A tryptophan on a β-strand lies at the heart of this site, with neighboring strands on one side and a leucine-bearing helix nearby. It belongs to a bacterial protein N-acetyltransferase of the RimJ/RimL family, and facing it is a helical minibinder of 67 residues.

Target: MAGWQPHTSIENSREIIKTVFSAPETYPVVLKETDEVVGSVGITTAKSEVHSAKIADNECEIGYWIGKPYWGQGLIPEAVTELLRHAFKNLKMTAVWCGYFDGNGKSRRVQEKCGFTYSHTEYNKPVPLLNDFRTEHFTKLTFEEWKKQY

Starting binder: MVDLAKIVSEAKNIEEAVKIVYEKAKEEMKNMSPEEKKKYKRAVLAQGPTLPAQELAARIWEALKEL

Computed backbone of the complex, before any changes:
Amino acid sequence: MAGWQPHTSIENSREIIKTVFSAPETYPVVLKETDEVVGSVGITTAKSEVHSAKIADNECEIGYWIGKPYWGQGLIPEAVTELLRHAFKNLKMTAVWCGYFDGNGKSRRVQEKCGFTYSHTEYNKPVPLLNDFRTEHFTKLTFEEWKKQY
Amino acid sequence: MVDLAKIVSEAKNIEEAVKIVYEKAKEEMKNMSPEEKKKYKRAVLAQGPTLPAQELAARIWEALKEL
């Protein structure tokens, strides 16, 4: 998935810009030693229908996953840190959102390490694929906060 | 190419979603070289962050190792 190399022609630039802003940008987390994908991180914007947070037009949401054997090795925090720089510097976002289901302390810790702070909780969210309802906590990092930390 | 968002919209649960992904990926990769399979799997897994549950992406990752 490639949304970081815009074409310079007016037509190409507009098509690429629409694709980048209207579709999720995702990036694999790859181990250099083995060239194996072990997780991925991604950005969705307000124009996408695939975000959990209710985000404003110049805001985005970050999502991620990582294979269980690689938990706790700092891989996701490292990748998210780079994605935050991309969101704020390249995509000109004013804030970035992230979320975690209640009880997912590992994901909460990732977000804390990356500078996100708690915003609010949504209760009884239907999650059809889990055939269940989940409580989701949302965290946020504003551009002004990011600038002070990075 | 497997479309994870479409499969998620059609599946009744994680187990079914993982099964559908596995079977479609297996069929699409059956004549691929090891390098082609590696690139295919990477493209499928890149869709993971947009899924409604991190567990689904991790389960798909484990299932695809068998192919």
């Amino acid at each position: 998935m490639a949304g970081w190399q815009p074409h310079t022609s007016i037509e190409n630039s507009r098509e690429i810009i629409k694709t980048v802003f209207s579709a999720p940008e995702t990036y694999p987390v790859v181990l250099k030693e083995t060239d194996e994908v072990v997780g991925s991180v991604g950005i969705t914007t307000a124009k996408s229908e695939v975000h959990s947070a209710k985000i404003a037009d110049n805001e985005c949401e970050i999502g991620y996953w990582i294979g269980k054997p690689y938990w706790g090795q700092g891989l996701i925090p490292e990748a998210v840190t780079e994605l935050l720089r991309h969101a704020f510097k390249n995509l000109k976002m004013t804030a970035v959102w992230c979320g975690y289901f209640d009880g997912n302390g590992k994901s909460r810790r990732v977000q804390e390490k990356c500078g996100f702070t708690y915003s609010h909780t949504e209760y009884n969210k239907p999650v059809p694929l889990l055939n269940d309802f989940r409580t989701e906590h949302f965290t946020k990092l504003t551009f002004e906060e990011w600038k002070k930390q990075y | 190419m497997v479309d994870l968002a479409k499969i998620v919209s059609e599946a009744k649960n994680i187990e079914e979603a993982v099964k559908i992904v596995y079977e479609k990926a297996k069929e699409e990769m059956k004549n691929m070289s090891p390098e082609e399979k590696k690139k295919y799997k990477r493209a499928v897994l890149a869709q993971g962050p947009t899924l409604p549950a991190q567990e689904l992406a991790a389960r798909i990752w484990e299932a695809l190792k068998e192919l």

Every structure here, and every verdict on whether binding rises, falls or holds, comes from computation rather than measurement. Each trial makes replacements in the baseline, the best binder so far.

Problem: Binder A57 rests on the target's tryptophan, W65, while binder K65 grazes target E36. Is A57H/K65R worth making?

Solution: Not for binding; little change is expected. H57 still rests on target W65, and R65 grazes target P69. The binder shifts, gaining a hydrogen bond to target S40 but losing its salt bridge to D35 and some packing on L129. These may cancel out, and the baseline stays.

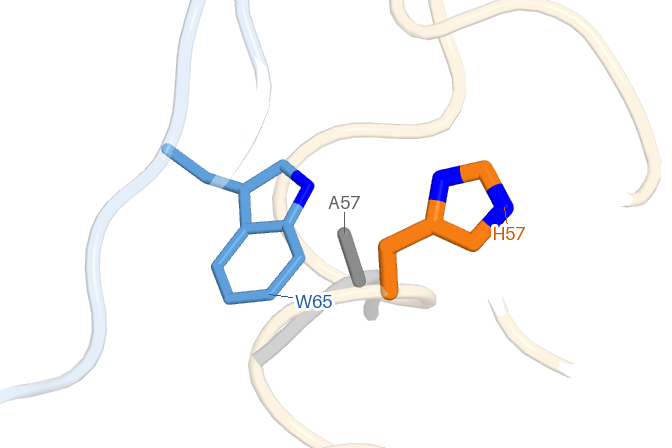
A57H beside target W65, with the old side chain gray, the new one orange and target residues blue. Only one of the repeated predictions is pictured each time, with dashes for its possible hydrogen bonds; a bond that most other predictions lack is treated as absent in the text.

Problem: Binder V8 touches target L129, and binder K38 pairs with target D35. Binder L45 lies against target V37 and W65, its backbone hydrogen-bonded to S40 and W65. Does V8L/K38N/L45V damage binding?

Solution: It does; predicted binding suffers. L8 keeps its contact, but N38 offers target D35 only neutral hydrogen bonds, and V45 loses the backbone bond to target W65. Either change could contribute.

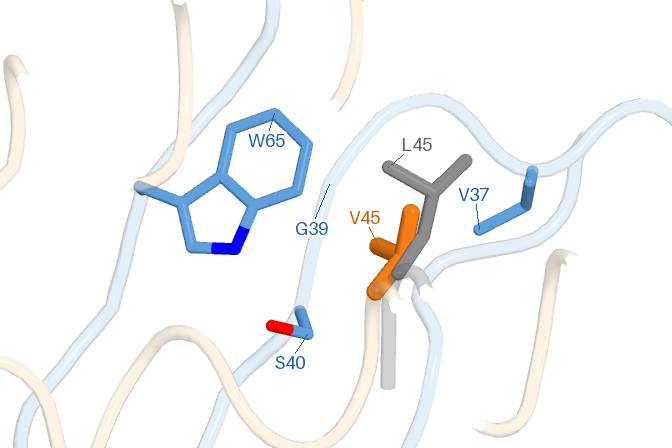
L45V with target V37, S40 and W65.

Problem: Binder A11 skims target L129, and binder L45 covers target V37 and W65. Binder R42 lies on target V37 and holds D35 by a salt bridge and a backbone hydrogen bond. Is A11P/R42I/L45I predicted to bind more strongly?

Solution: No, it appears to bind far more weakly. P11 remains peripheral. I42 touches target P28 and V37 but cannot pair with D35, while I45 loses target V37 and the backbone bond to W65. Lost charge pairing and a poorer fit are both plausible causes.

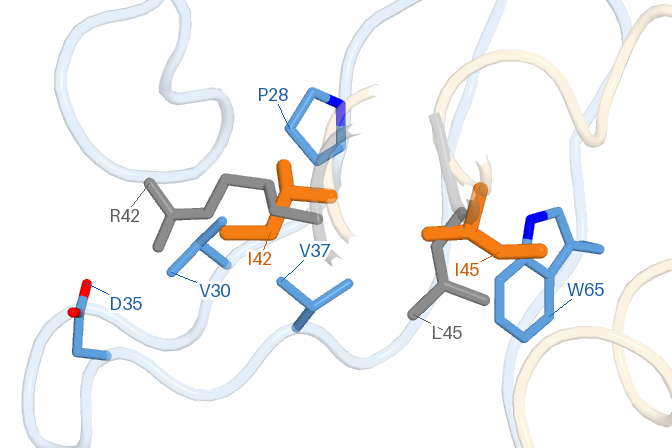
R42I/L45I with target P28, D35, V37 and W65.

Problem: Binder L45, in the third helix, meets target V37, S40 and W65. Is L45P worth trying on its own?

Solution: Probably not; binding is predicted to fall sharply. No reliable pose emerges, so there are no new contacts to read. Proline lacks a backbone NH and probably distorts the helix where it meets the target's strands.

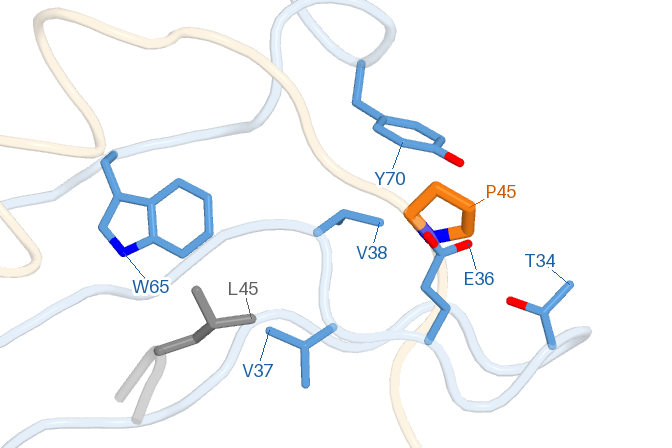
L45P, laid onto the baseline's pose, near target V37, V38 and W65.

Problem: Binder A53 sits in a loop, just brushing target L130. Does A53L harm binding?

Solution: It doesn't; predicted binding improves. L53 nestles against target F101, V127, L129 and L130, a hydrophobic patch that alanine seems too short to fill. That apparently outweighs the loss of other packing on target L129 and a backbone bond to S40. A53L joins the baseline.

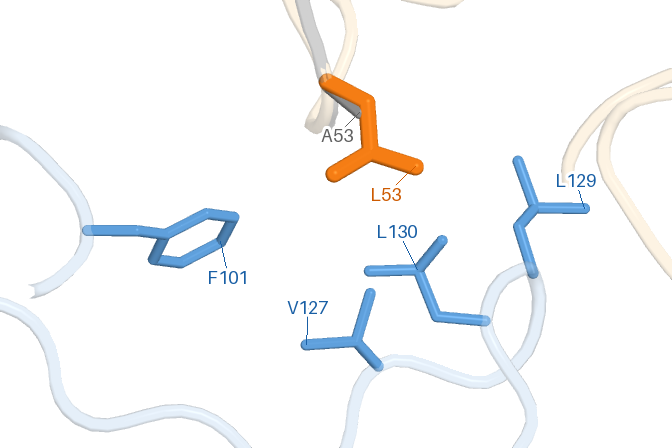
A53L among target F101, V127, L129 and L130.

Problem: Binder I14 leans on target L130, while binder G48 and P52 only graze target W65 and F101, respectively. Is I14M/G48Y/P52A expected to bind more strongly?

Solution: No, it appears much weaker. M14 adds a backbone bond to target L129, Y48 meets target W65, and A52 makes no lasting contact. Binder L45 and P49 each lose an interaction with target W65. Tyrosine may crowd its neighbors, or removing proline may loosen the loop.

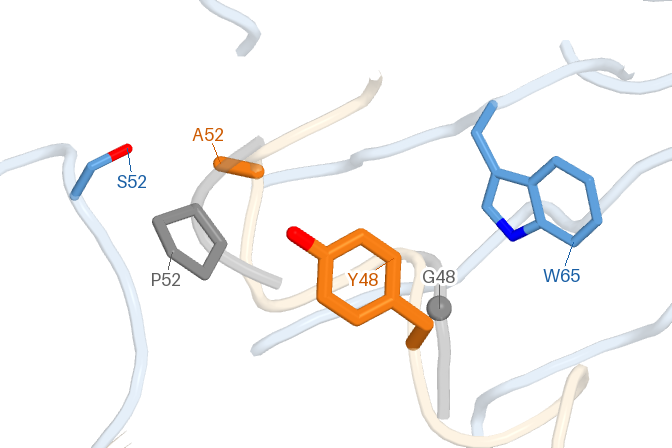
G48Y/P52A with target S52 and W65.

Problem: Binder K12 skims target P128, L129 and N131. Binder Q54 rests on target Y64 and hydrogen-bonds to its backbone and to target N104. Is K12R/Q54M worthwhile?

Solution: Probably not; weaker binding is predicted. R12 is as marginal as the lysine. M54 still touches target Y64 but loses the hydrogen bonds, suggesting that this spot suits a polar amide.

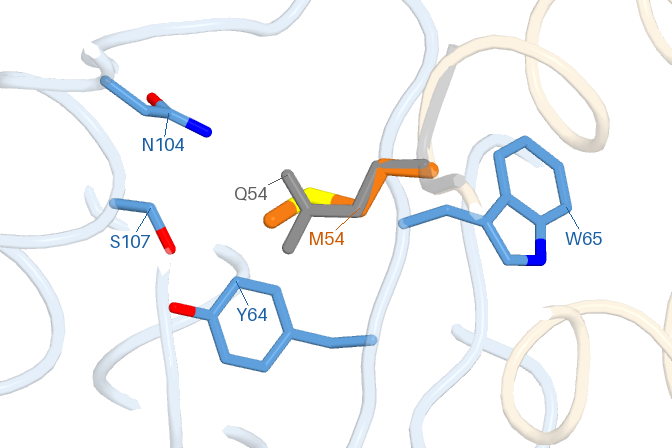
Q54M near target Y64, W65 and N104.

Problem: Binder I14 touches target L130, and binder P49 spreads over target T26, S40, V41, G42, G63 and W65. Binder W61 bonds to the backbone of target V37 and covers V38, W65, G67, P69 and Y70. Does I14Q/P49A/W61H damage binding?

Solution: It doesn't; predicted binding holds about steady. Q14 makes only glancing contact, and H61 keeps the hydrogen bond but packs only on target W65. A49 gains backbone bonds to target S40 and Y64, perhaps offsetting the lost packing. The baseline is unchanged.

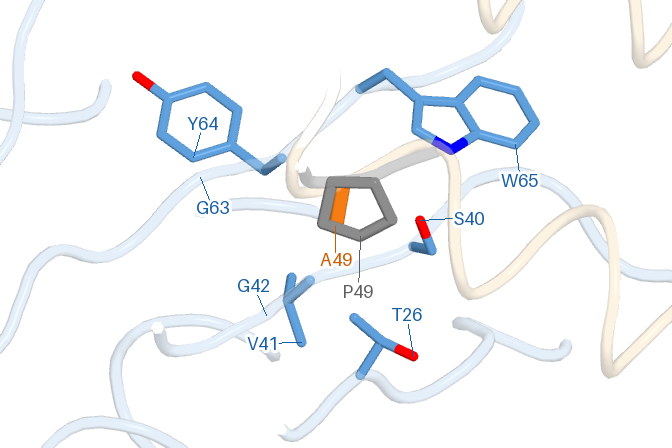
P49A with target S40, V41, Y64 and W65.

Problem: Binder A11 still skims target L129, and binder R42 still engages target D35 and V37. Is A11E/R42M predicted to bind more strongly?

Solution: No, it appears weaker. E11 on the binder remains peripheral. M42 lies on target P28 and V37 but leaves D35, so hydrophobic length seems a poor substitute for arginine's charge and hydrogen bonding.

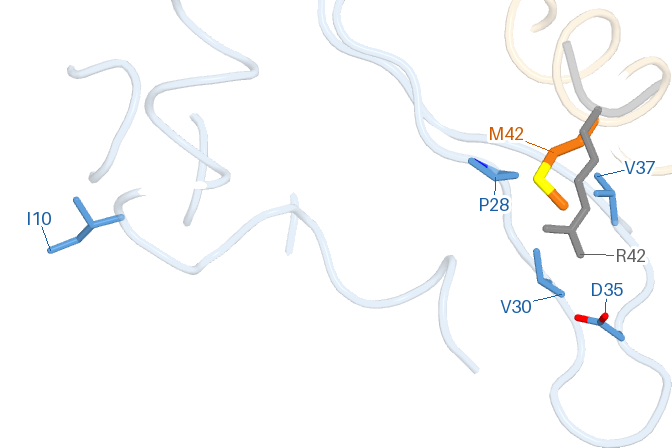
R42M near target P28, D35 and V37.

Problem: Binder Q54 bonds to target Y64 and N104, whereas binder E62 has no lasting target contact. Is Q54M/E62D worth making?

Solution: Probably not; predicted binding falls. D62 stays clear of the target, and M54 touches target Y64 and W65 without hydrogen bonds. Q54M has now accompanied a decline with different partners, making it the likely cause.

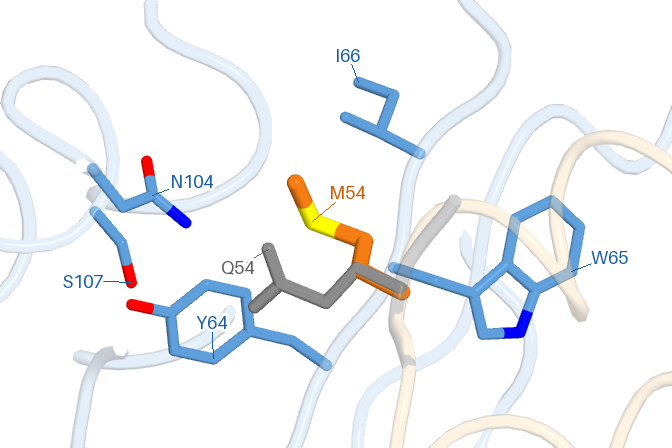
Q54M with target Y64, W65 and N104.

Problem: Binder V8 touches target L129, and binder W61 covers the target surface around V38, W65, P69 and Y70. Does V8E/W61R hurt binding?

Solution: It does; predicted binding suffers badly, and the model finds no dependable pose. Both replacements put charge where a hydrophobic side chain sat, which may be costly, but their effects cannot be separated.

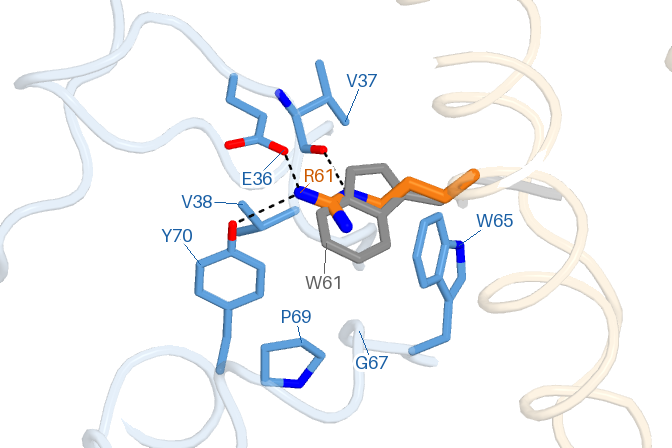
W61R with target V38, W65, P69 and Y70.

Problem: Binder A11 brushes target L129, and binder A58 barely reaches target W65 and I66. Is A11S/A58I expected to bind more strongly?

Solution: Yes, it appears to. S11 remains marginal, while I58 settles against target I66, K68 and W71. This added nonpolar packing is the likelier explanation, though neither replacement is tested alone. Both enter the baseline.

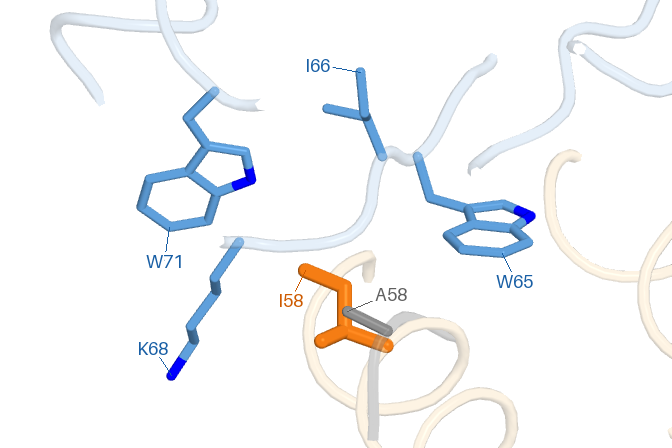
A58I among target W65, I66, K68 and W71.

Problem: Binder K12 skims target P128 and L129, and binder L53 fills the patch at target F101. Binder R42 now pairs with target E11 and D35 and lies across P28, V30 and V37. Is K12F/R42S/L53W worthwhile?

Solution: Probably not; a large drop in binding is predicted. F12 adds little, and S42 only grazes target V37, with no salt bridges. W53 keeps target F101 and L129 but loses V127 and L130, so it may fit less well than leucine.

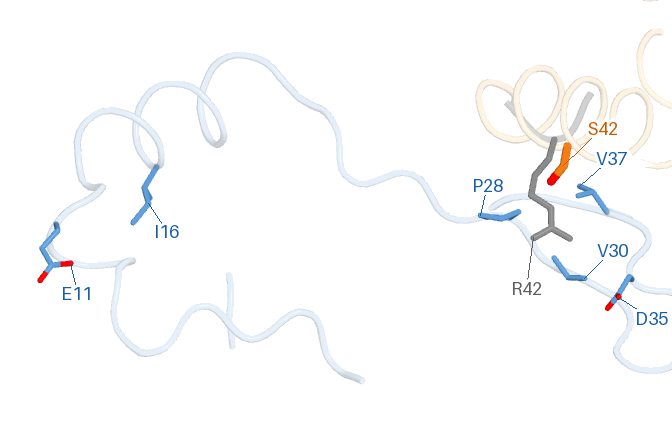
R42S with target E11, P28, D35 and V37.

Problem: Binder R42 holds target E11 and D35, binder A43 touches target F21, and binder P49 lies on the target's strands around S40 and W65. Does R42Y/A43E/P49L damage binding?

Solution: It does; predicted binding suffers greatly. Y42 touches target P28 and V37 without the salt bridges, E43 loses contact, and L49 meets target T26, S40 and V41. The binder shifts, and its L53 leaves target F101. Lost charge pairing and extra bulk at 49 may both matter.

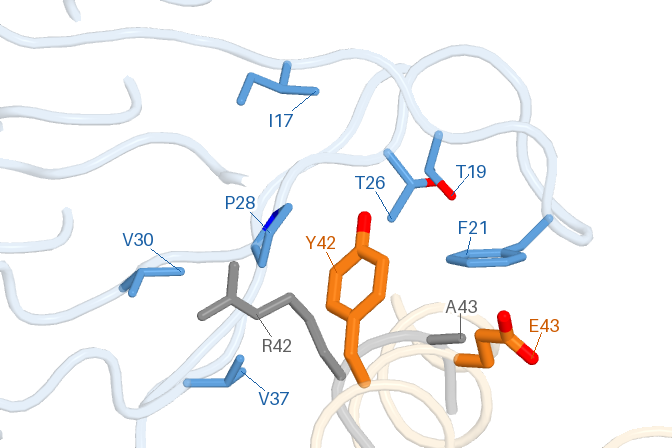
R42Y/A43E near target F21, P28, V30 and V37.

Problem: Binder M1 touches target F21, binder L45 covers target V37 and W65, and binder I58 meets target I66, K68 and W71. Is M1I/L45M/I58F predicted to bind more strongly?

Solution: No, it appears far weaker. I1 loses contact, while M45 keeps leucine's packing partners. F58 touches only target G67, suggesting that the ring fits poorly. Binder K38 also loses its salt bridge to target D35, and binder E35 comes near that like charge.

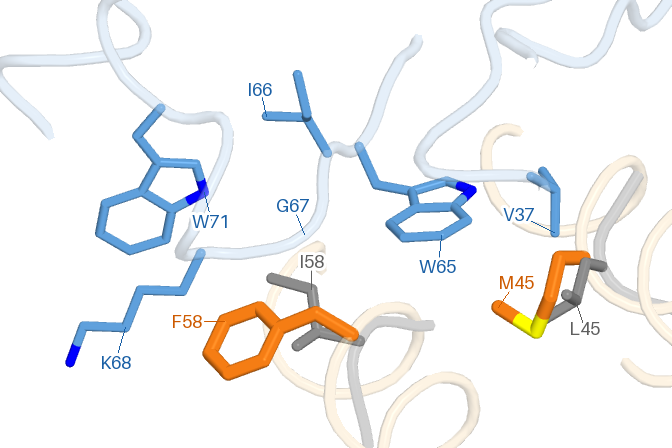
L45M/I58F with target V37, W65, I66, G67 and W71.

Problem: Binder A43 touches target F21, binder G48 grazes target W65, and binder P49 covers target S40, V41, G42, G63 and W65. Is A43K/G48L/P49A worth making?

Solution: Probably, yes. A gain in binding is predicted. K43 has no lasting contact, L48 rests on target W65, and A49 packs on target S40 and V41 with a backbone bond to S40. Binder A46 trades a hydrogen bond for packing on target T26, Y27 and P28. The earlier P49A variant gave no net gain, so leucine may be helping, but no replacement is isolated. All three are kept.

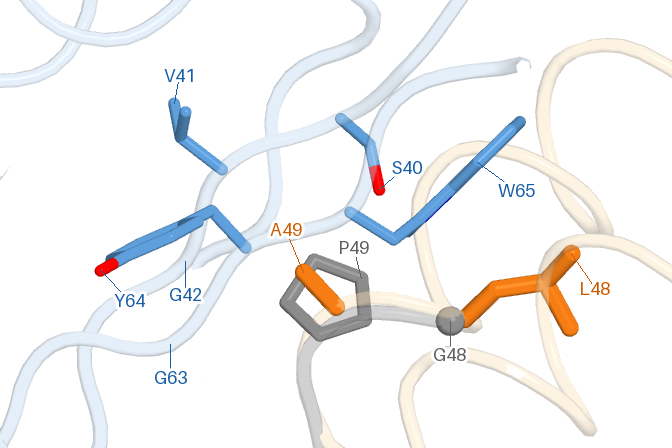
G48L/P49A with target S40, V41, Y64 and W65.

The best design overall is A11S/A43K/G48L/P49A/A53L/A58I, predicted to bind far better than the start and modelled with a confident interface.

Final binder: MVDLAKIVSESKNIEEAVKIVYEKAKEEMKNMSPEEKKKYKRKVLAQLATLPLQELAIRIWEALKEL

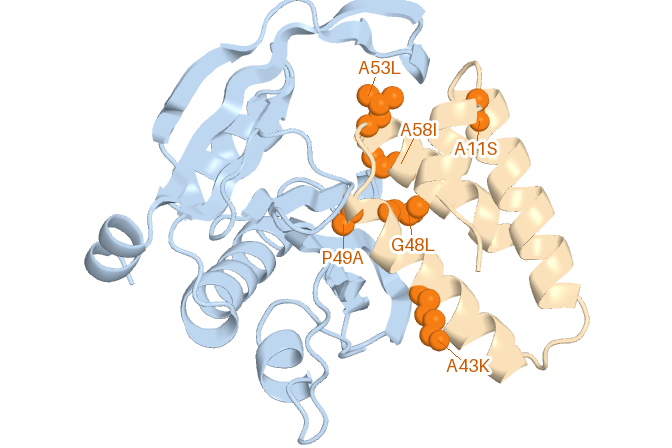
The whole final complex, with the target pale blue, the binder pale orange and side chains that differ from the start as orange spheres.

What, then, does this target want? The predictions favor nonpolar packing around target W65, supplied by binder L45, L48, A57 and W61, with a small A49 against the strand at target S40. They favor leucine at binder 53 for the target's F101 patch, the clearest single gain, and probably isoleucine at 58 for target I66, K68 and W71. They also favor keeping the polar anchors: binder R42 and K38 at target D35, and binder Q54 at target Y64 and N104.

The predictions argue against proline at binder 45 and methionine at 54. Every variant that replaces binder L45 or R42 is predicted to bind worse, although most carry other replacements too. With the same caution, avoid large aromatic rings at binder 48, 53 and 58, leucine at 49, and charges introduced together at 8 and 61.